# A nanobody against an anti-sigma factor antagonist

The nanobody covers a mostly helical surface on an anti-sigma factor antagonist from Streptosporangiales, where hydrophobic side chains lie alongside threonines and arginines. All structures and effects on binding described here come from computation, not experiment.

Target sequence: MDVLEMTRHRHGESIVVSLAGEVDVDNASKVRKCLDEAAESPGSRLVVDLSNLTFIDTTGLGVLVRLLASLRERDGTMSLVAPDGQVLRRLRRTNLAPLFPIFDTLSQALD

Starting binder sequence: QLQLVESGGGLVQAGGSLRLSCTASGFSNYMGWFRQGPGKEREFVASILISIDLTYYADSVKGRFTISRDNAKNTLYLQMNSLKSEDTAVYYCATPRRLRNFGFKPEDFDYWGKGTRVTVSS

Here is the predicted structure of the unmutated complex.
């Protein structure tokens, strides 16, 4: 049963990828492919909206970190929308939150 | 102030194996190995983001080297297999002061050990 939905759209200079549901080892490769395609151009400005995500495991967090590293090599940027909740607490507990600009709402990330 | 001490270097024949250790005096979530060969600049070898066990390797060492961590001993390891003469270098462990300086270049790292020498003979 597929518990993950991914959508992509452009907003100004930014590409927004929204993840809803759960990310784990079973679907992390789909997430990686989607994000890689969204950010394939040099200088990409990527916003990953996690506000409708209810769960992410360490495999999913690894996808985000690997993409951040790749974007930095290509002069791109990556920010997250992660309001207070389980996903943000997981980022903090794994000590990964300092890696990313993190916003409470999508409008703040696009501002 | 974080202190890093490498050990385990030595002379080894080509095709052989060697394991390097790095003991840290404090916690860091991101640690790496660099090396400096004769007449060359310090270059990235491998790194690990410890909290999620996420590893990175330079292309030249993929499949031959393995980075790992012993959480109980606060010790970082580099297992080096199938060694080649071009692996001859002084190996350093390193960590950034701030995680948001995450990267793979020497300038992304702030704390460095004194290094351990690895010589690979034919």
């Amino acid at each position: 049963m597929d518990v993950l939905e991914m959508t992509r759209h452009r907003h100004g200079e930014s590409i927004v990828v929204s993840l809803a549901g759960e990310v784990d080892v079973d679907n992390a490769s789909k997430v990686r492919k989607c994000l890689d395609e969204a950010a394939e151009s040099p200088g990409s400005r990527l916003v990953v909206d996690l506000s409708n995500l209810t769960f992410i495991d360490t495999t999913g967090l690894g996808v985000l970190v690997r993409l951040l590293a790749s974007l930095r090599e290509r002069d791109g940027t990556m920010s997250l929308v992660a309001p207070d909740g389980q996903v943000l607490r997981r980022l903090r507990r794994t000590n990964l939150a300092p890696l990313f600009p993190i916003f409470d709402t999508l409008s703040q990330a696009l501002d | 102030q974080l202190q890093l001490v490498e050990s385990g270097g030595g002379l080894v024949q080509a095709g052989g194996s060697l394991r390097l250790s790095c003991t840290a005096s404090g916690f860091s979530n991101y640690m790496g190995w660099f090396r400096q060969g004769p007449g060359k600049e310090r270059e990235f070898v491998a790194s690990i983001l410890i909290s999620i066990d996420l590893t990175y390797y330079a292309d030249s060492v993929k499949g031959r080297f393995t980075i790992s961590r012993d959480n109980a001993k606060n010790t970082l390891y580099l297992q080096m297999n199938s060694l080649k003469s071009e692996d001859t270098a002084v190996y350093y462990c390193a960590t950034p002061r701030r995680l948001r300086n995450f990267g793979f270049k020497p300038e992304d790292f702030d704390y460095w050990g004194k290094g351990t020498r690895v010589t690979v003979s034919s």

Residues are numbered sequentially along each chain, not by an antibody scheme. Each trial makes its swaps in the binder, beginning from the best design so far, the running best.

## Around target Arg72

Trial 1 makes the swap F102S. Binder Phe102 rests against target Val65, Ala69 and Leu99, and its backbone hydrogen-bonds to target Arg72. Relative to the running best, predicted binding deteriorates sharply. The variant cannot be placed reliably on the target, perhaps because serine is too small and polar for this patch.

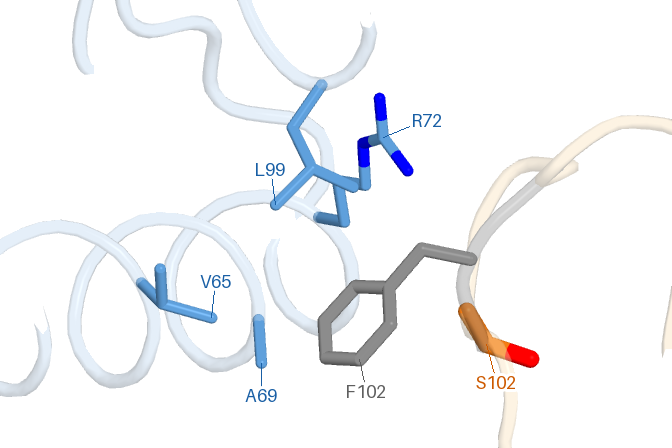
F102S, laid onto the earlier pose, near target Val65, Ala69, Arg72 and Leu99, with the old side chain gray, the new one orange and target residues blue. Throughout, dashed lines are the polar contacts of just the one model drawn; the text counts only contacts that most of the models share.

Trial 2 pairs N101V with E107K, at positions with no lasting target contact. Put simply, the pair is predicted to make the binder stick more tightly, and both swaps are kept. Binder Val101 now leans on target Arg72, while binder Lys107 makes no steady contact. The added packing may help, but neither swap can be credited alone.

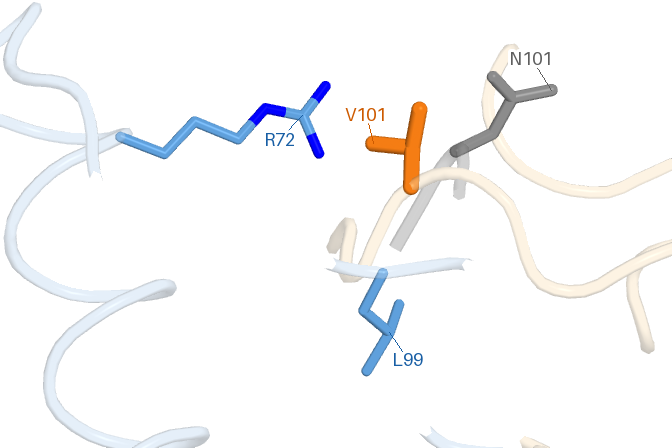
N101V beside target Arg72 and Leu99.

## Target Thr94, Arg66 and their neighbors

Trial 3 combines S51T and Y56F. Binder Ser51 touches target Thr94 and hydrogen-bonds to its backbone, while binder Tyr56 grazes target Arg66. The variant is computed to bind more strongly than the running best, and both swaps carry forward. Thr51 keeps serine's contacts and Phe56 settles against Arg66, although binder Asn29 loses its bond to Thr94 and its packing with target Asn95, and binder Val101 eases off target Arg72. Closer packing at Arg66 is a plausible contributor.

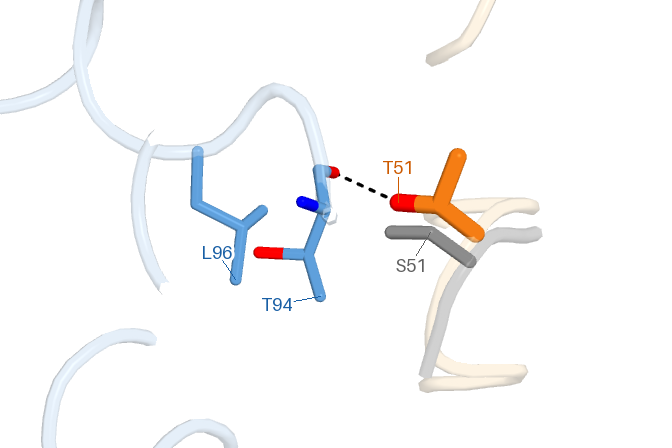
S51T beside target Thr94 and Leu96.

Trial 4 introduces F56N and F102H, replacing the ring on target Arg66 and the ring on target Val65, Ala69 and Leu99. This binder is predicted to underperform the running best by a wide margin. No dependable pose emerges. Making both sites more polar probably costs hydrophobic packing, though their shares cannot be separated.

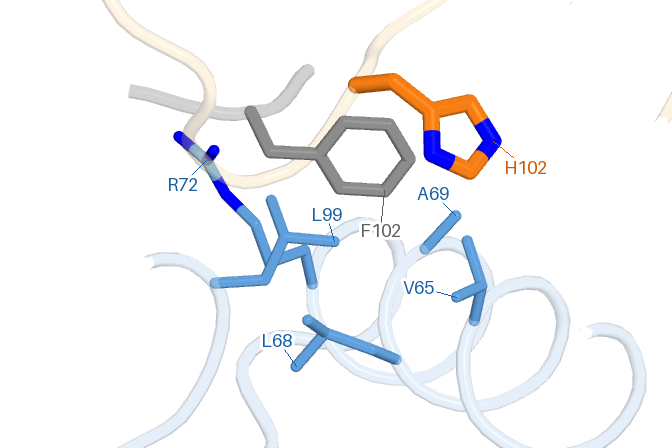
F102H among target Val65, Leu68, Ala69, Arg72 and Leu99.

## The target stretch from Thr94 to Leu99

Trial 5 tests L99F with D108E. Binder Leu99 touches the target's own Leu99, and binder Asp108 has no regular partner. Predicted binding stays about the same, so neither swap is kept. The new ring meets target Pro98 instead, and Glu108 remains unengaged, which suggests an even trade of hydrophobic contacts.

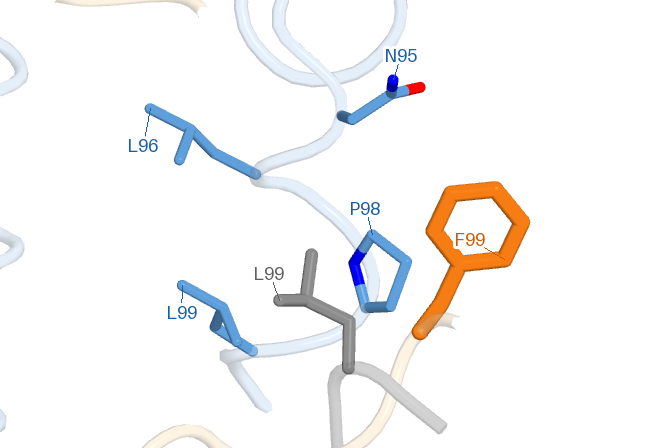
L99F near target Asn95, Leu96, Pro98 and Leu99.

Trial 6 makes N29S, where the asparagine hydrogen-bonds to the backbone of target Asn95. In short, the binder is expected to stick much as before, and Asn29 stays. Serine only brushes Asn95, so the hydrogen bond seems to contribute little.

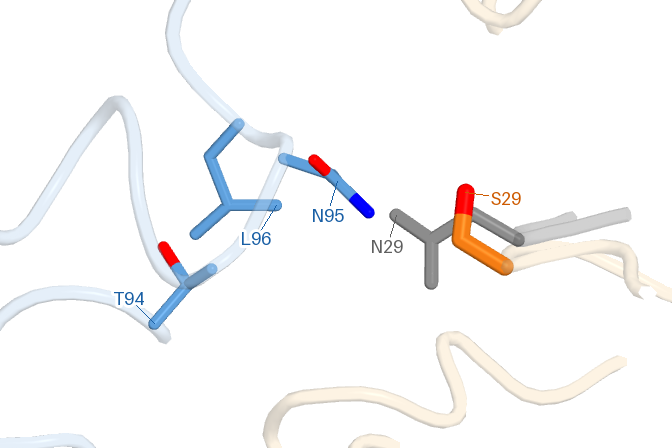
N29S near target Thr94, Asn95 and Leu96.

Trial 7 tries I52Y. Binder Ile52 nestles against target Thr58, Thr94 and Leu96. The variant is modelled as binding far less strongly than the running best. Its position on the target is unresolved; a bulky ring with a hydroxyl may not fit the space that isoleucine fills.

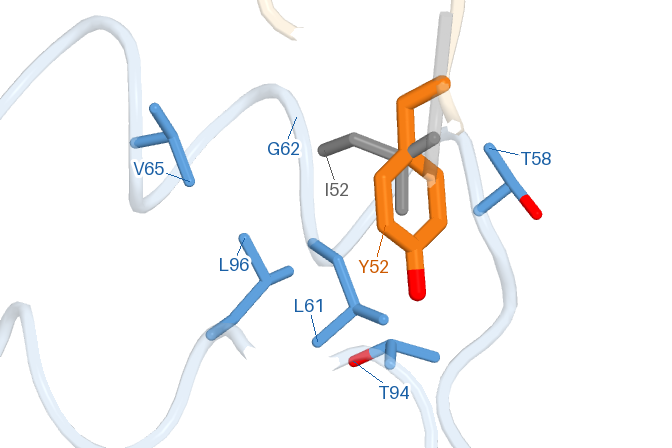
I52Y among target Thr58, Leu61, Val65, Thr94 and Leu96.

Trial 8 joins L99I and V101D. The binder's leucine contacts target Leu99, and its valine skims target Arg72. In the prediction, this binder roughly matches the running best, which is retained. Ile99 reaches target Pro98 and Leu99, while Asp101 finds no stable partner despite the nearby arginine. Both positions appear tolerant, unless their effects cancel.

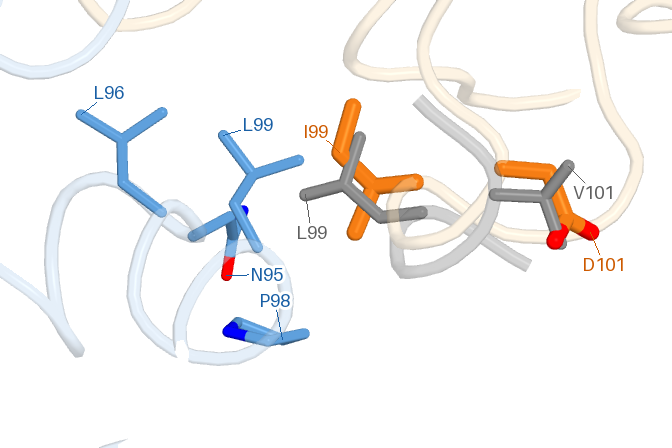
The L99I, V101D variant, with target Asn95, Leu96, Pro98 and Leu99.

Trial 9 applies I52M to the isoleucine lying against target Thr58, Thr94 and Leu96. Relative to the running best, computed binding deteriorates greatly. Methionine touches target Thr58, Leu61 and Leu96 but leaves Thr94. Taken with the tyrosine result, this suggests that the site needs isoleucine's compact, branched shape as well as its hydrophobicity.

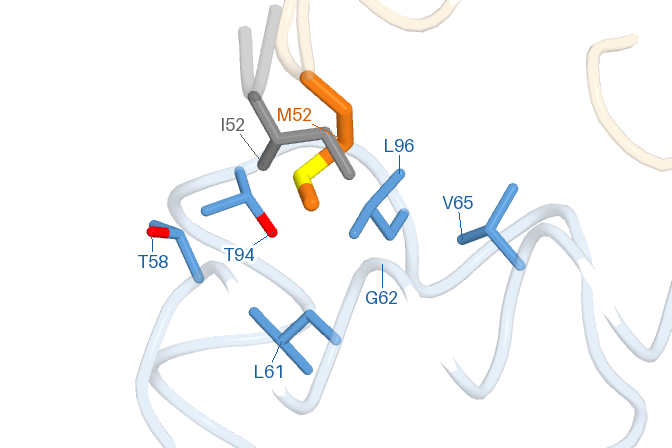
I52M among target Thr58, Leu61, Val65, Thr94 and Leu96.

Trial 10 pairs T51Q with V101Q. Binder Thr51 touches target Thr94 and bonds to its backbone, and binder Val101 lightly contacts target Arg72. Put simply, the binder is predicted to hold about as tightly as before, and neither swap is adopted. Gln51 keeps the packing without the hydrogen bond, and Gln101 has no steady contact. Binder Asn29 regains its bond to the Thr94 backbone, which may compensate.

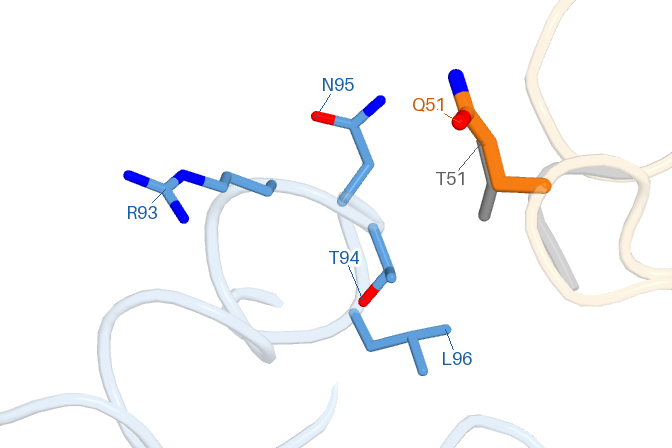
T51Q beside target Arg93, Thr94, Asn95 and Leu96.

## Along the target helix from Thr58 to Arg72

Trial 11 makes G103D at a glycine with no persistent target contact. The variant is predicted to bind less strongly than the running best. Asp103 merely grazes target Arg72, so the contacts do not explain the loss. Glycine may allow a loop shape that aspartate disfavors.

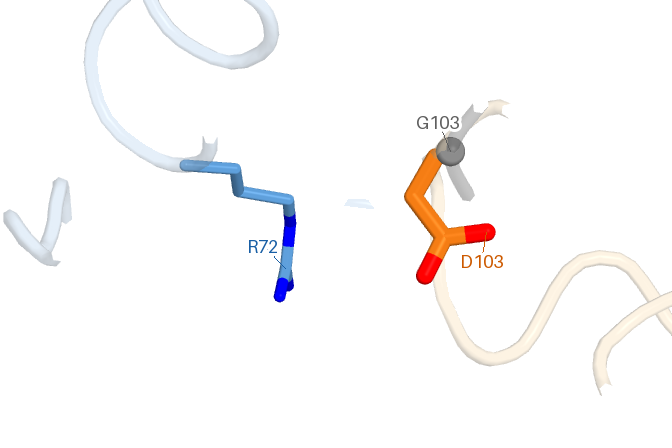
G103D near target Arg72.

Trial 12 combines I52Y and L99Y, changing the isoleucine on target Thr58, Thr94 and Leu96 and the leucine on target Leu99. This binder is computed to fall far short of the running best, and it has no trustworthy placement. I52Y alone gives a large loss too, so little can be concluded about Tyr99.

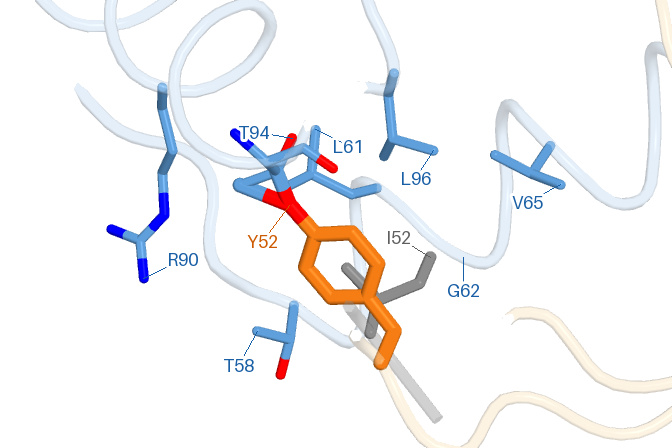
I52Y among target Thr58, Leu61, Arg90, Thr94 and Leu96.

Trial 13 tests F102E, at the ring that covers target Val65, Ala69 and Leu99. Predicted binding drops steeply relative to the running best. Glu102 lies against target Arg72 and forms a salt bridge with it, while binder Val101 takes up contact with target Val65 and Leu99. The ion pair apparently cannot make up for putting a charge in place of a hydrophobic side chain.

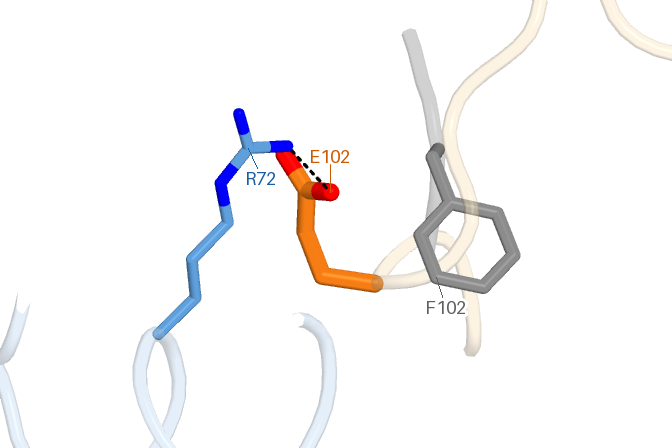
F102E beside target Arg72, with the old binder laid onto the new pose.

Trial 14 makes F102L at the same phenylalanine, whose backbone also bonds to target Arg72. In plain terms, the swap is expected to make the binder stick more tightly, and it joins the running best. Leu102 keeps the backbone bond without the ring's packing, and binder Val101 again presses on Arg72. These contacts explain the gain only partly. Given the serine, histidine and glutamate variants, a sizeable nonpolar residue may be what seats this loop, and it need not be aromatic.

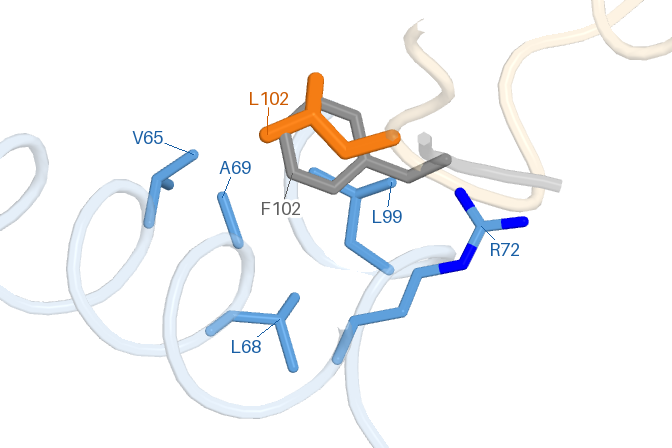
F102L among target Val65, Leu68, Ala69, Arg72 and Leu99.

Trial 15 tries F56I, where the binder's ring lies against target Arg66. The variant is modelled as binding much less strongly than the running best. Isoleucine scarcely reaches Arg66, suggesting that a flat ring suits the arginine better than a shorter, branched chain does.

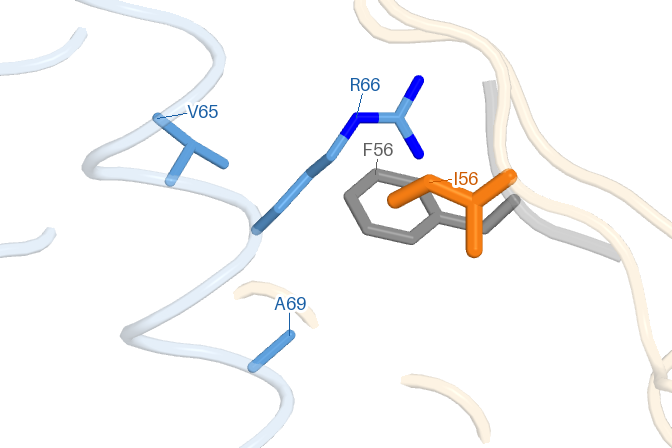
F56I near target Val65, Arg66 and Ala69.

Trial 16 makes F56Y, adding a hydroxyl to the ring on target Arg66. This binder is predicted to underperform the running best badly. Tyr56 makes only glancing contact with target Val65, Arg66 and Ala69, perhaps because the hydroxyl needs room or water and displaces the ring. This reversal supports a role for Y56F in trial 3.

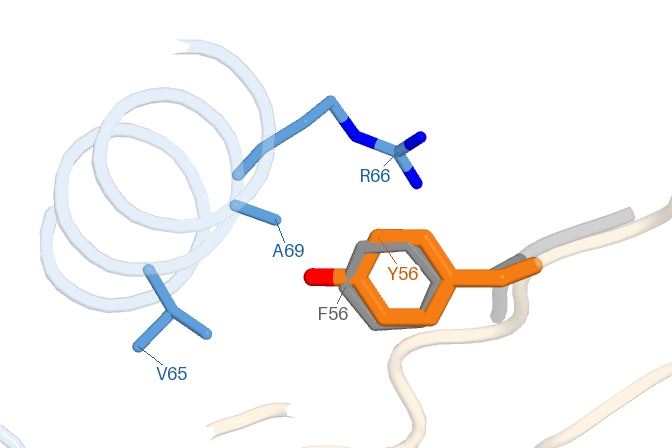
F56Y near target Val65, Arg66 and Ala69.

## The whole interface

The overall best is the design from trial 14, carrying S51T, Y56F, N101V, F102L and E107K. It is predicted to bind far better than the starting design, with moderate confidence in the modelled interface.

Final binder sequence: QLQLVESGGGLVQAGGSLRLSCTASGFSNYMGWFRQGPGKEREFVASILITIDLTFYADSVKGRFTISRDNAKNTLYLQMNSLKSEDTAVYYCATPRRLRVLGFKPKDFDYWGKGTRVTVSS

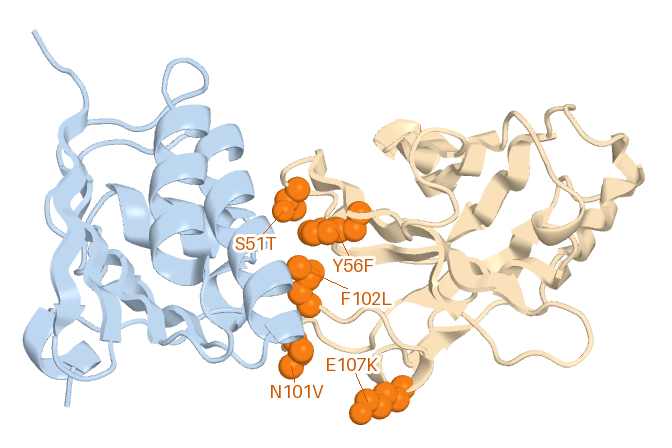
The final complex, with the target pale blue, the binder pale orange and side chains that differ from the start as orange spheres.

The predictions favor closely fitted nonpolar side chains on the binder: isoleucine at 52 against target Thr58, Thr94 and Leu96, phenylalanine at 56 against target Arg66, and leucine at 102, with its backbone bonded to target Arg72. Binder Leu49, Leu54 and Phe104 add packing, and the Thr55 backbone bonds to Arg66, though no trial tests these residues. Binder positions 29, 51, 99, 101 and 108 look more forgiving, mostly on the evidence of paired swaps, although Asp108 forms a salt bridge with Arg72 in the final design.

The predictions also favor keeping glycine over aspartate at binder position 103, and avoiding tyrosine or methionine at 52, isoleucine or tyrosine at 56, and small polar or acidic residues at 102, even when a salt bridge is on offer.